# Side-chain changes in a minibinder modelled against an actinomycete effector-binding domain

The target was a protein from Actinomycetes annotated as containing a bacterial transcription activator effector-binding domain. The site comprised strand residues Val17 to Leu23, Trp74 and Val120 to Pro122, together with loop residues Thr117 to Cys119 and Gly162. All structures and effects described here came from prediction, and no binding was measured.

Target sequence: MTTSRDDASAPGAHTPVAAASGLVLVEKGLFRLSDPQAGPLRPAPDPTEDTPVTTGSGPDLALFLSALEDADVWAVLELWAGPAPEPEGPWEVRVSHVVEVTGPDVALVSGVSALGTECVLPVPAGAYTLEARCRGRAAAREAFHTWLAAEDDDADSEPPTGLEHWHLRLHTAGPGPHPEIGEPPTR

Starting design, a 93-residue minibinder: MKATVSISPSPDGKILRIVVLPEGYNQSLVAAYRLTEDGDYEAKVYPSPAQVAPDGRPIEDPEEFIRWSREAREVLAEFSREEIIRRLEEAAR

Structure prediction before any mutation:
């Protein structure tokens, strides 16, 4: 990219503005993208297997349905101001929604306790495209069923964790769909 | 293996933040404490971007995260309940 990384006085062209990652504990198969300062306007509908990501306005910007009811998921949450490289797939879930953020922070939140806030990302108020991608759903289900069937004959005596990966990106909202228009400059 | 620790109250004095940044990473573990009415505290502990080290490396996978989190939480555990309450009371003035 640059000649060397020594002169990185203008970072962010190839990295997110902010990112955080962590294991997120789910309960009853749900975790949330929370905007805690937002007032309740339109709650997100409950997600389903066919619609595993739903969005709304208010403190729950998005609800996510995990593959397993009570297993940690690995989550990466990123804020992008410019173009982002396509994350390596394949993806079992790939959806996009426009969300309105009140800010100044959003968080991934488990349904277990207030101590279960898992990732906090500074996000200024505004409209964003939330791109949600998930993989490892089938593998997590298979591993869990194998673990349940095991009779203490393997190193997998612990339940599997972190096999379901969620990659979540908030992009500042552009003027339109990506193929034609990237930004609203006076061209 | 080493970590930078910063401790600061919020401007309104109602939250005490202890931020642990393990060396080399672009992500900190933040503990945000608030006094409860019964004289104890509530805590939220979460990863957050490290603004002071934006060029540090990300945490790439769950096994690395478990180790990172354990190390950072061991640093947080050096702060006793009594010390946290004392700092919260001082911040509230």

In the starting model, Tyr46 to Pro49 of the binder's fourth strand lay along target Glu118 to Pro122, and binder Gln27 met target Ala20 and Ser21. Binder Ile59, Pro62, Phe65 and Ile66 covered a patch around target Leu23 and Trp74. All changes were made in the binder, and each variant was compared with the baseline, meaning the best design up to that point.

## 1. Q27L/A43V

Gln27, in the binder's third strand, packed against target Ala20 and Ser21 and hydrogen-bonded to both the backbone and side chain of Ser21. Ala43, in the fourth strand, had no consistent target contact. The model indicated that Q27L/A43V weakened the interface, and the pair was dropped.

The variant could not be placed on the target with confidence. Leucine's side chain cannot form hydrogen bonds, which offered a plausible explanation, but this variant did not separate the two changes.

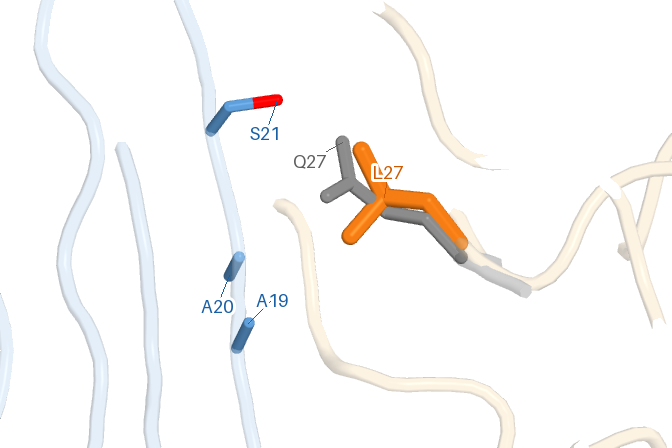
Q27L near target Ala19, Ala20 and Ser21, with the variant laid onto the earlier pose and the old side chain in gray, the new one in orange and target residues in blue. Here and below, any dashes link polar atoms that lie close in one sampled model; the text follows the consensus of the predictions, so the two can differ.

## 2. I66L

Ile66, in the binder's first helix, rested against target Leu23. Engineered into the baseline, I66L was predicted to loosen binding, so isoleucine stayed.

No reliable pose emerged. The two residues have the same size and differ in where they branch, so the starting interface may have been sensitive to small differences in shape.

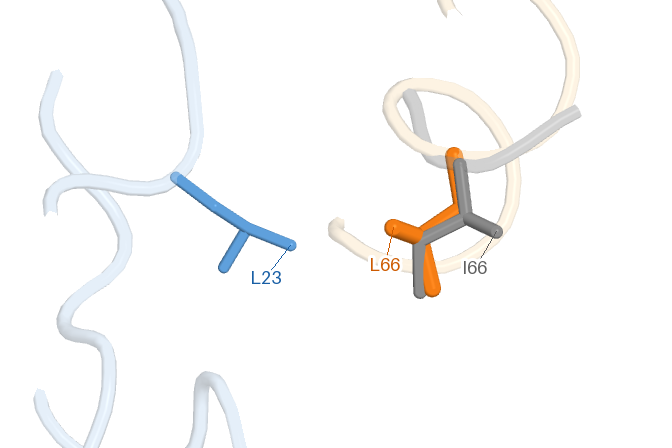
I66L beside target Leu23, with the variant superimposed on the earlier pose.

## 3. V19E/E60R

Binder Val19, in the second strand, made no steady contact with the target, while binder Glu60, in a loop, only grazed target Trp74. Owing to V19E/E60R, the modelled complex strengthened greatly, and this variant became the baseline.

The contacts did not explain the gain: Glu19 remained off the interface and Arg60 still only brushed Trp74. Replacing an acidic residue with a basic one might suit this acid-rich target, but neither change could be credited individually.

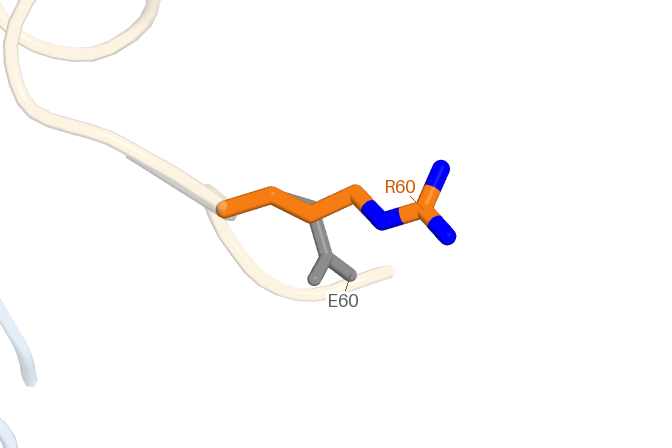
E60R, with no target residue near enough to be drawn.

## 4. Y46F/D61T

Tyr46, in the binder's fourth strand, packed against target Glu118 and Val120. Binder Asp61, in the loop before the first helix, had marginal contact with target Trp74. The model suggested that Y46F/D61T left affinity about where it was, and the baseline was kept.

Both new residues reproduced the old contacts, and the backbone of binder Ile59 gained a hydrogen bond to target Ser21. The ring at position 46 therefore appeared able to do its packing without the hydroxyl group.

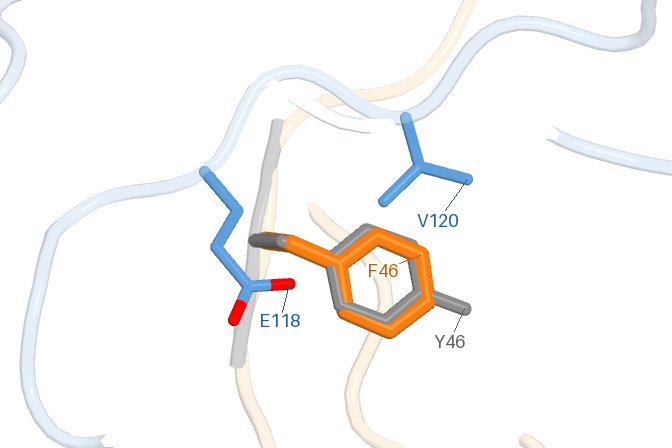
Y46F with target Glu118 and Val120.

## 5. P49F

Pro49, in the binder's fourth strand, touched target Ala18, Ala19, Leu121 and Pro122. The main predicted effect of P49F was a stronger interaction with the target, and the change was carried forward.

Phe49 packed against Ala18, Ala19 and Pro122, though not Leu121, and formed a backbone-to-backbone hydrogen bond with target Val120. Proline lacks the amide hydrogen needed to donate such a bond, so the gain probably combined better strand pairing with a broad ring against small nonpolar residues.

Other contacts shifted too. Binder Tyr46 reached target Thr117, binder Gln51 met target Pro122, and the backbone of binder Ile59 bonded to target Ser21. The binder gave up Pro47 packing on Cys119, Ile59 packing on Trp74 and the Ser48 hydrogen bond to Val120.

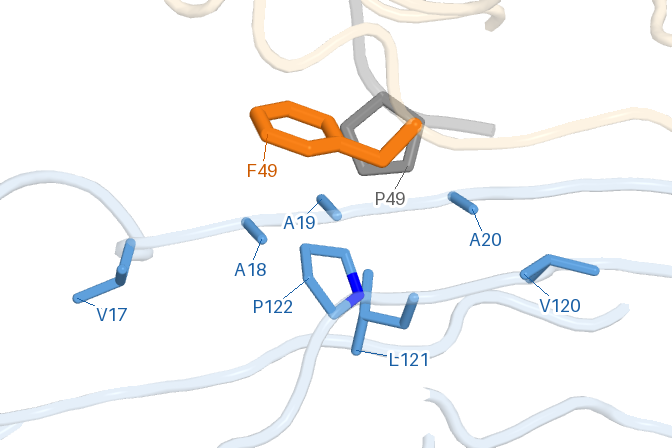
P49F among target Val17 to Ala20 and Val120 to Pro122.

## 6. F65I

Phe65, in the binder's first helix, lay against target Gly22, Leu23 and Trp74. For predicted binding, F65I was strongly detrimental, and it was discarded.

The binder adopted a different pose, in which Ile65 had no steady target contact. Glycine leaves room for a flat ring to approach the target backbone, and a shorter, branched side chain probably could not fill that space while also reaching Trp74.

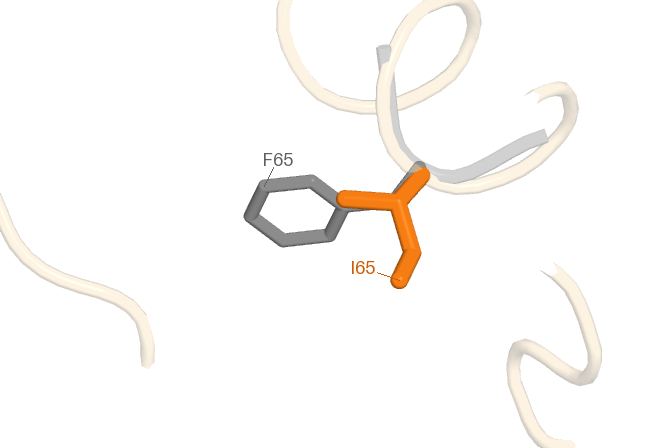
F65I, with the old binder laid onto the new pose and no target residue close enough to draw.

## 7. V45I

Val45, in the binder's fourth strand, made only glancing contact with target Thr117. According to the model, V45I left the interface essentially intact, and the baseline did not change.

Ile45 touched Thr117 just as lightly. At this peripheral position, the extra carbon apparently found nothing useful to pack against.

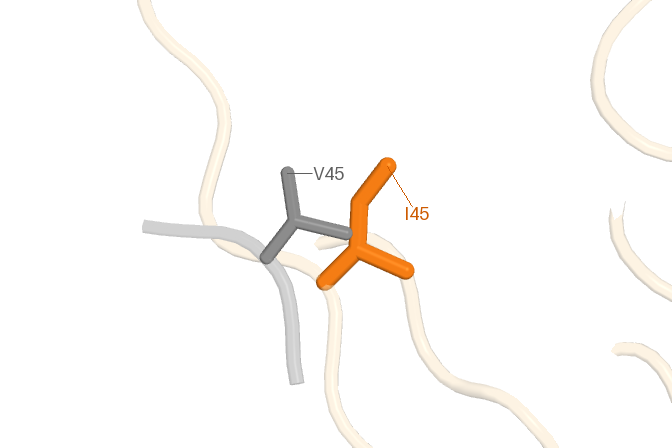
V45I, with no target residue within drawing range.

## 8. F65V

Valine was next substituted for binder Phe65, the helix residue covering target Gly22, Leu23 and Trp74. Introduced into the baseline, F65V loosened predicted binding sharply, and phenylalanine was retained.

The pose again changed, leaving Val65 without a consistent partner on the target. Together with the isoleucine result, this suggested that a nonpolar side chain alone was insufficient and that the size or flatness of the ring mattered.

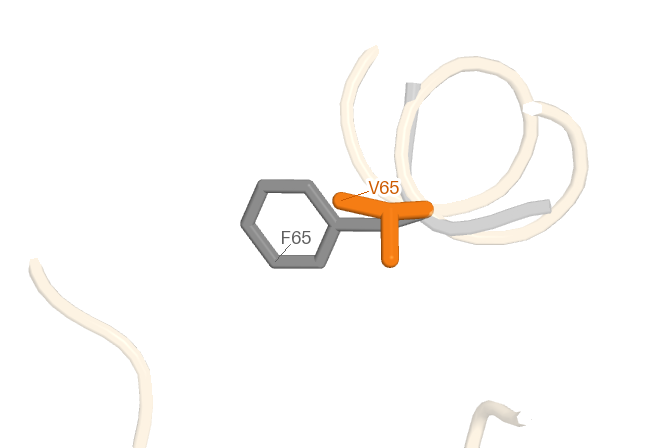
F65V, with the old binder superimposed on the new pose and no target residue near enough to show.

## 9. F49M

Binder Phe49 packed against target Ala18, Ala19 and Pro122 and paired through its backbone with Val120. With F49M, the modelled complex weakened greatly, so the change was not adopted.

The model found no trustworthy placement for this variant. Methionine retains the amide hydrogen, so that feature alone did not appear to account for the benefit of phenylalanine. The site may prefer a rigid ring, which proline also provided, to a flexible chain.

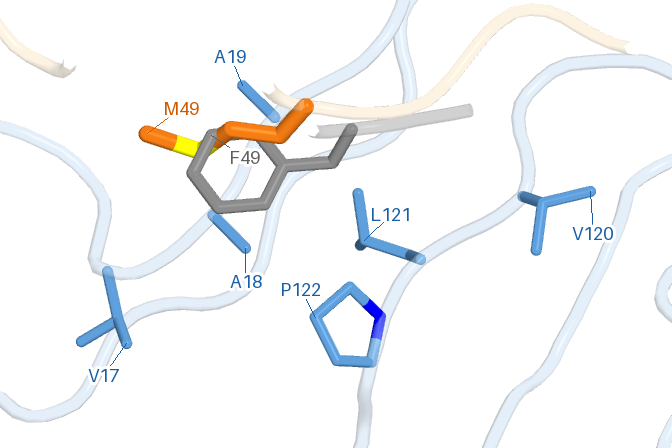
F49M with target Val17 to Ala19 and Val120 to Pro122.

## 10. Q27L

In the current baseline, binder Gln27 packed against target Ala20 and hydrogen-bonded to the backbone of Ser21. The model suggested that Q27L, now made alone, left affinity far lower than before, and glutamine was kept.

As in variant 1, the pose was uncertain, this time without any change at position 43. Leucine probably left a polar backbone group of the target without its hydrogen-bonding partner.

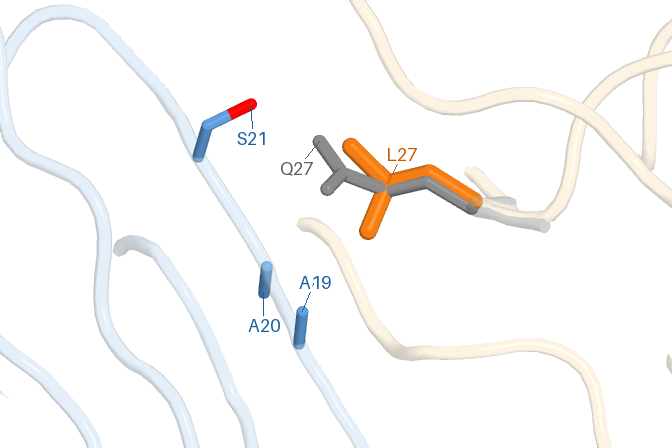
Q27L near target Ala19, Ala20 and Ser21, with the variant overlaid on the earlier pose.

## 11. Q27F

Q27F placed an aromatic ring where binder Gln27 had met target Ala20 and the Ser21 backbone. Its predicted effect was a much weaker interaction, and it was set aside.

No dependable pose was obtained. Leucine and phenylalanine differ in size and shape but both lack a polar tip, which made the missing hydrogen bond the simplest shared explanation.

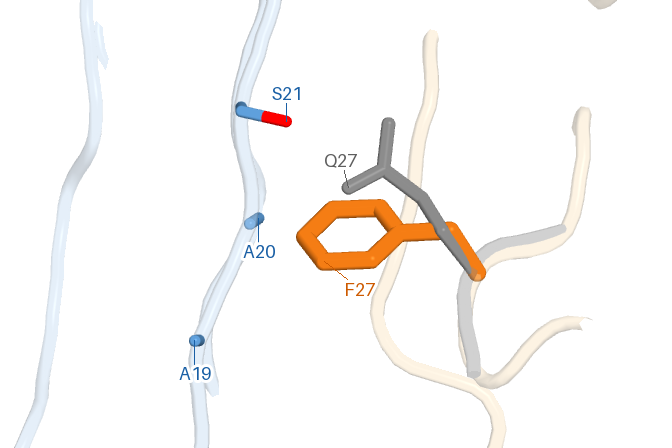
Q27F near target Ala19, Ala20 and Ser21, with the variant placed on the earlier pose.

## 12. F65R

F65R exchanged the binder ring lying on target Gly22, Leu23 and Trp74 for a long, positively charged side chain. In terms of modelled binding, the change was highly detrimental, and the baseline stood.

The binder could not be positioned confidently. Arginine has ample reach and can stack on tryptophan, but its charge and flexibility probably suited this nonpolar patch poorly. Like isoleucine and valine, it lacked the aromatic ring.

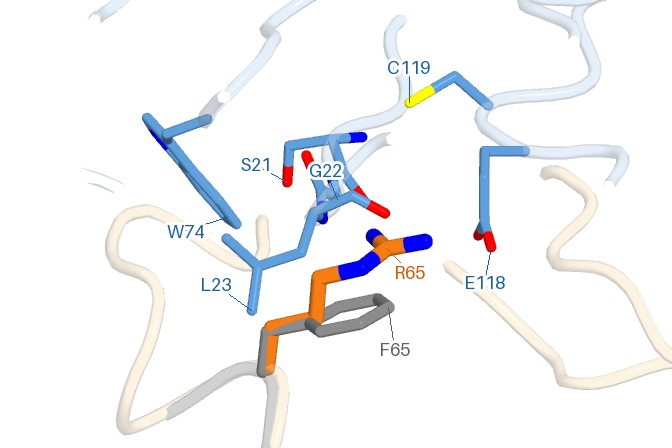
F65R, with the variant laid onto the earlier pose, near target Ser21 to Leu23, Trp74, Glu118 and Cys119.

## 13. F49P/Q51R

Binder Phe49 contacted target Ala18, Ala19, Val120 and Pro122, and binder Gln51, in the following loop, also packed against Pro122. The model indicated that F49P/Q51R weakened the interface severely, and neither change was kept.

Pro49 touched Ala19, Leu121 and Pro122 but lost Ala18 and the backbone bond to Val120, while Arg51 made no steady contact. Binder Ser48 regained its bond to Val120, and binder Ile59 lost its bond to Ser21. Undoing P49F probably explained part of the decline, although Arg51 may have added to it.

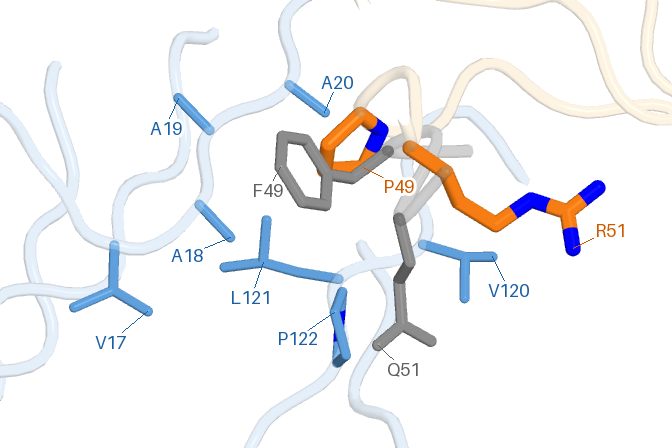
F49P/Q51R with target Val17 to Ala20 and Val120 to Pro122.

## 14. P62Q

Pro62, in the binder's first helix, packed against target Leu23 and Trp74. Built into the baseline, P62Q was predicted to preserve binding at about the same level, and it was not carried forward.

Gln62 kept both contacts, reached target Gly162 and hydrogen-bonded to its backbone. Binder Gln27 also gained a bond to the target Ser21 side chain, binder Pro47 packed against target Cys119, and binder Arg60 formed a salt bridge with target Glu78. These additions brought no clear benefit, perhaps because exposed polar contacts merely replace interactions with water.

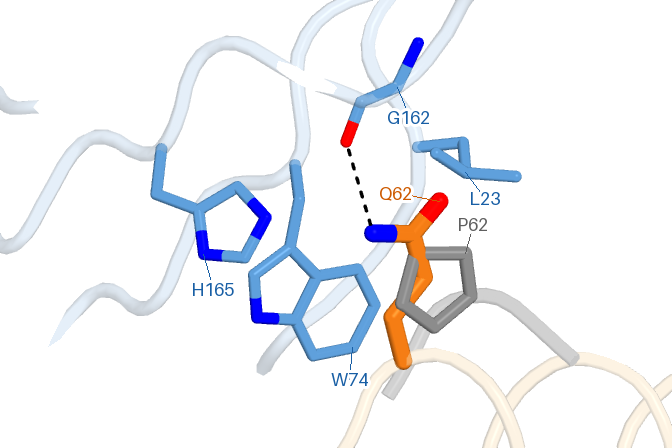
P62Q with target Leu23, Trp74, Gly162 and His165.

## 15. P47S

Pro47, in the binder's fourth strand, packed against target Glu118 and shared a backbone hydrogen bond with Val120. As a result of P47S, the predicted complex strengthened greatly, and this variant became the baseline.

The Ser47 backbone bonded to the Glu118 side chain and paired with the backbones of target Cys119 and Val120. Its hydroxyl bonded to Glu118 and to the Cys119 backbone, and binder Phe49 gained packing against target Leu121. Replacing proline freed an amide hydrogen and added a small polar group, which together probably fastened the strand more closely to the target.

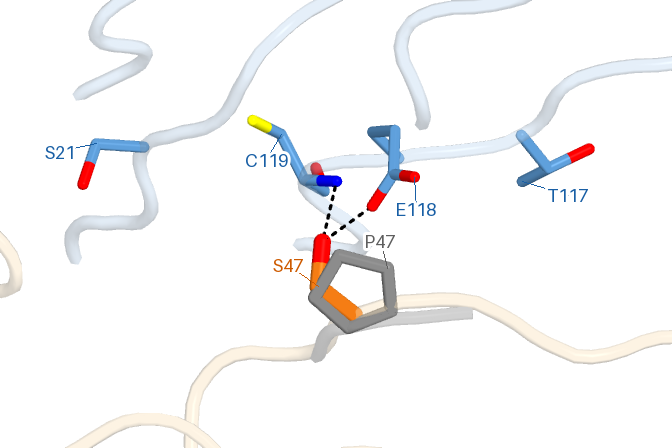
P47S with target Ser21, Thr117, Glu118 and Cys119.

## 16. I66L

I66L was tested again on the current baseline, where binder Ile66 still rested against target Leu23. The model suggested that it left affinity roughly unchanged, and isoleucine was retained.

Leu66 kept the Leu23 contact. The contrast with variant 2 suggested that an interface better anchored elsewhere could absorb a change in shape that the starting design could not.

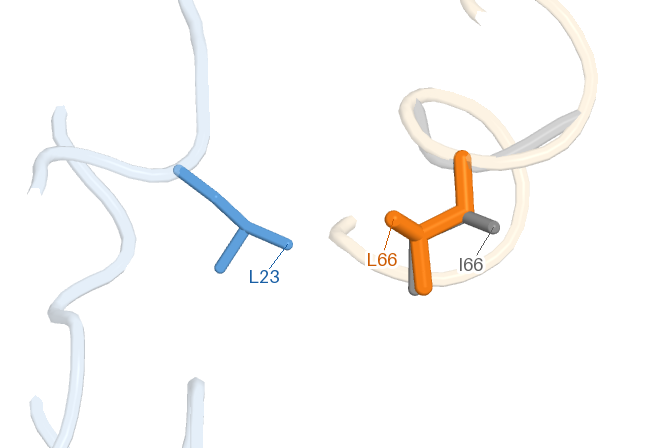
I66L against target Leu23.

## Final design and requirements of the site

The best design was variant 15, which carried V19E/P47S/P49F/E60R. Its interface was modelled with confidence, and its predicted binding was far better than that of the starting design.

Final sequence: MKATVSISPSPDGKILRIEVLPEGYNQSLVAAYRLTEDGDYEAKVYSSFAQVAPDGRPIRDPEEFIRWSREAREVLAEFSREEIIRRLEEAAR

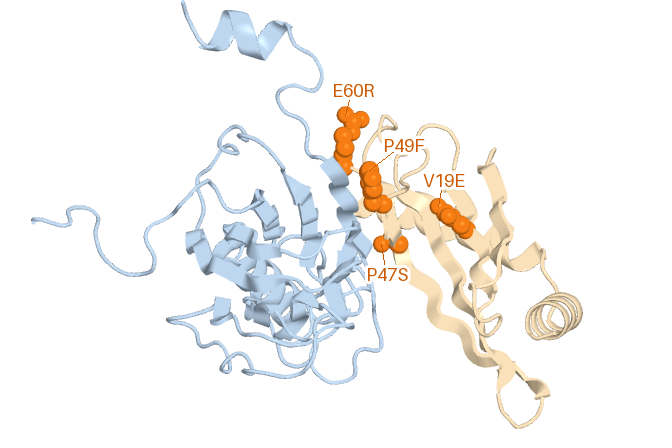
The final complex, with the target in pale blue, the binder in pale orange and side chains that differ from the start as orange spheres.

The predictions favored a binder strand able to hydrogen-bond along target Glu118 to Val120, with a small polar serine at position 47 and phenylalanine at 49 against target Ala18, Ala19, Leu121 and Pro122. They also favored glutamine at binder position 27, bonding to the target Ser21 backbone, and phenylalanine at 65, covering target Gly22, Leu23 and Trp74. Binder Glu19 and Arg60 were favored as a pair, for reasons the contacts did not reveal.

The surrounding binder positions appeared more permissive, accepting valine or isoleucine at 45, either aromatic residue tested at 46, proline or glutamine at 62 and, in the improved design, isoleucine or leucine at 66. The predictions argued against proline at 47 or 49, methionine at 49, nonpolar replacements at 27, and branched aliphatic residues or arginine at 65.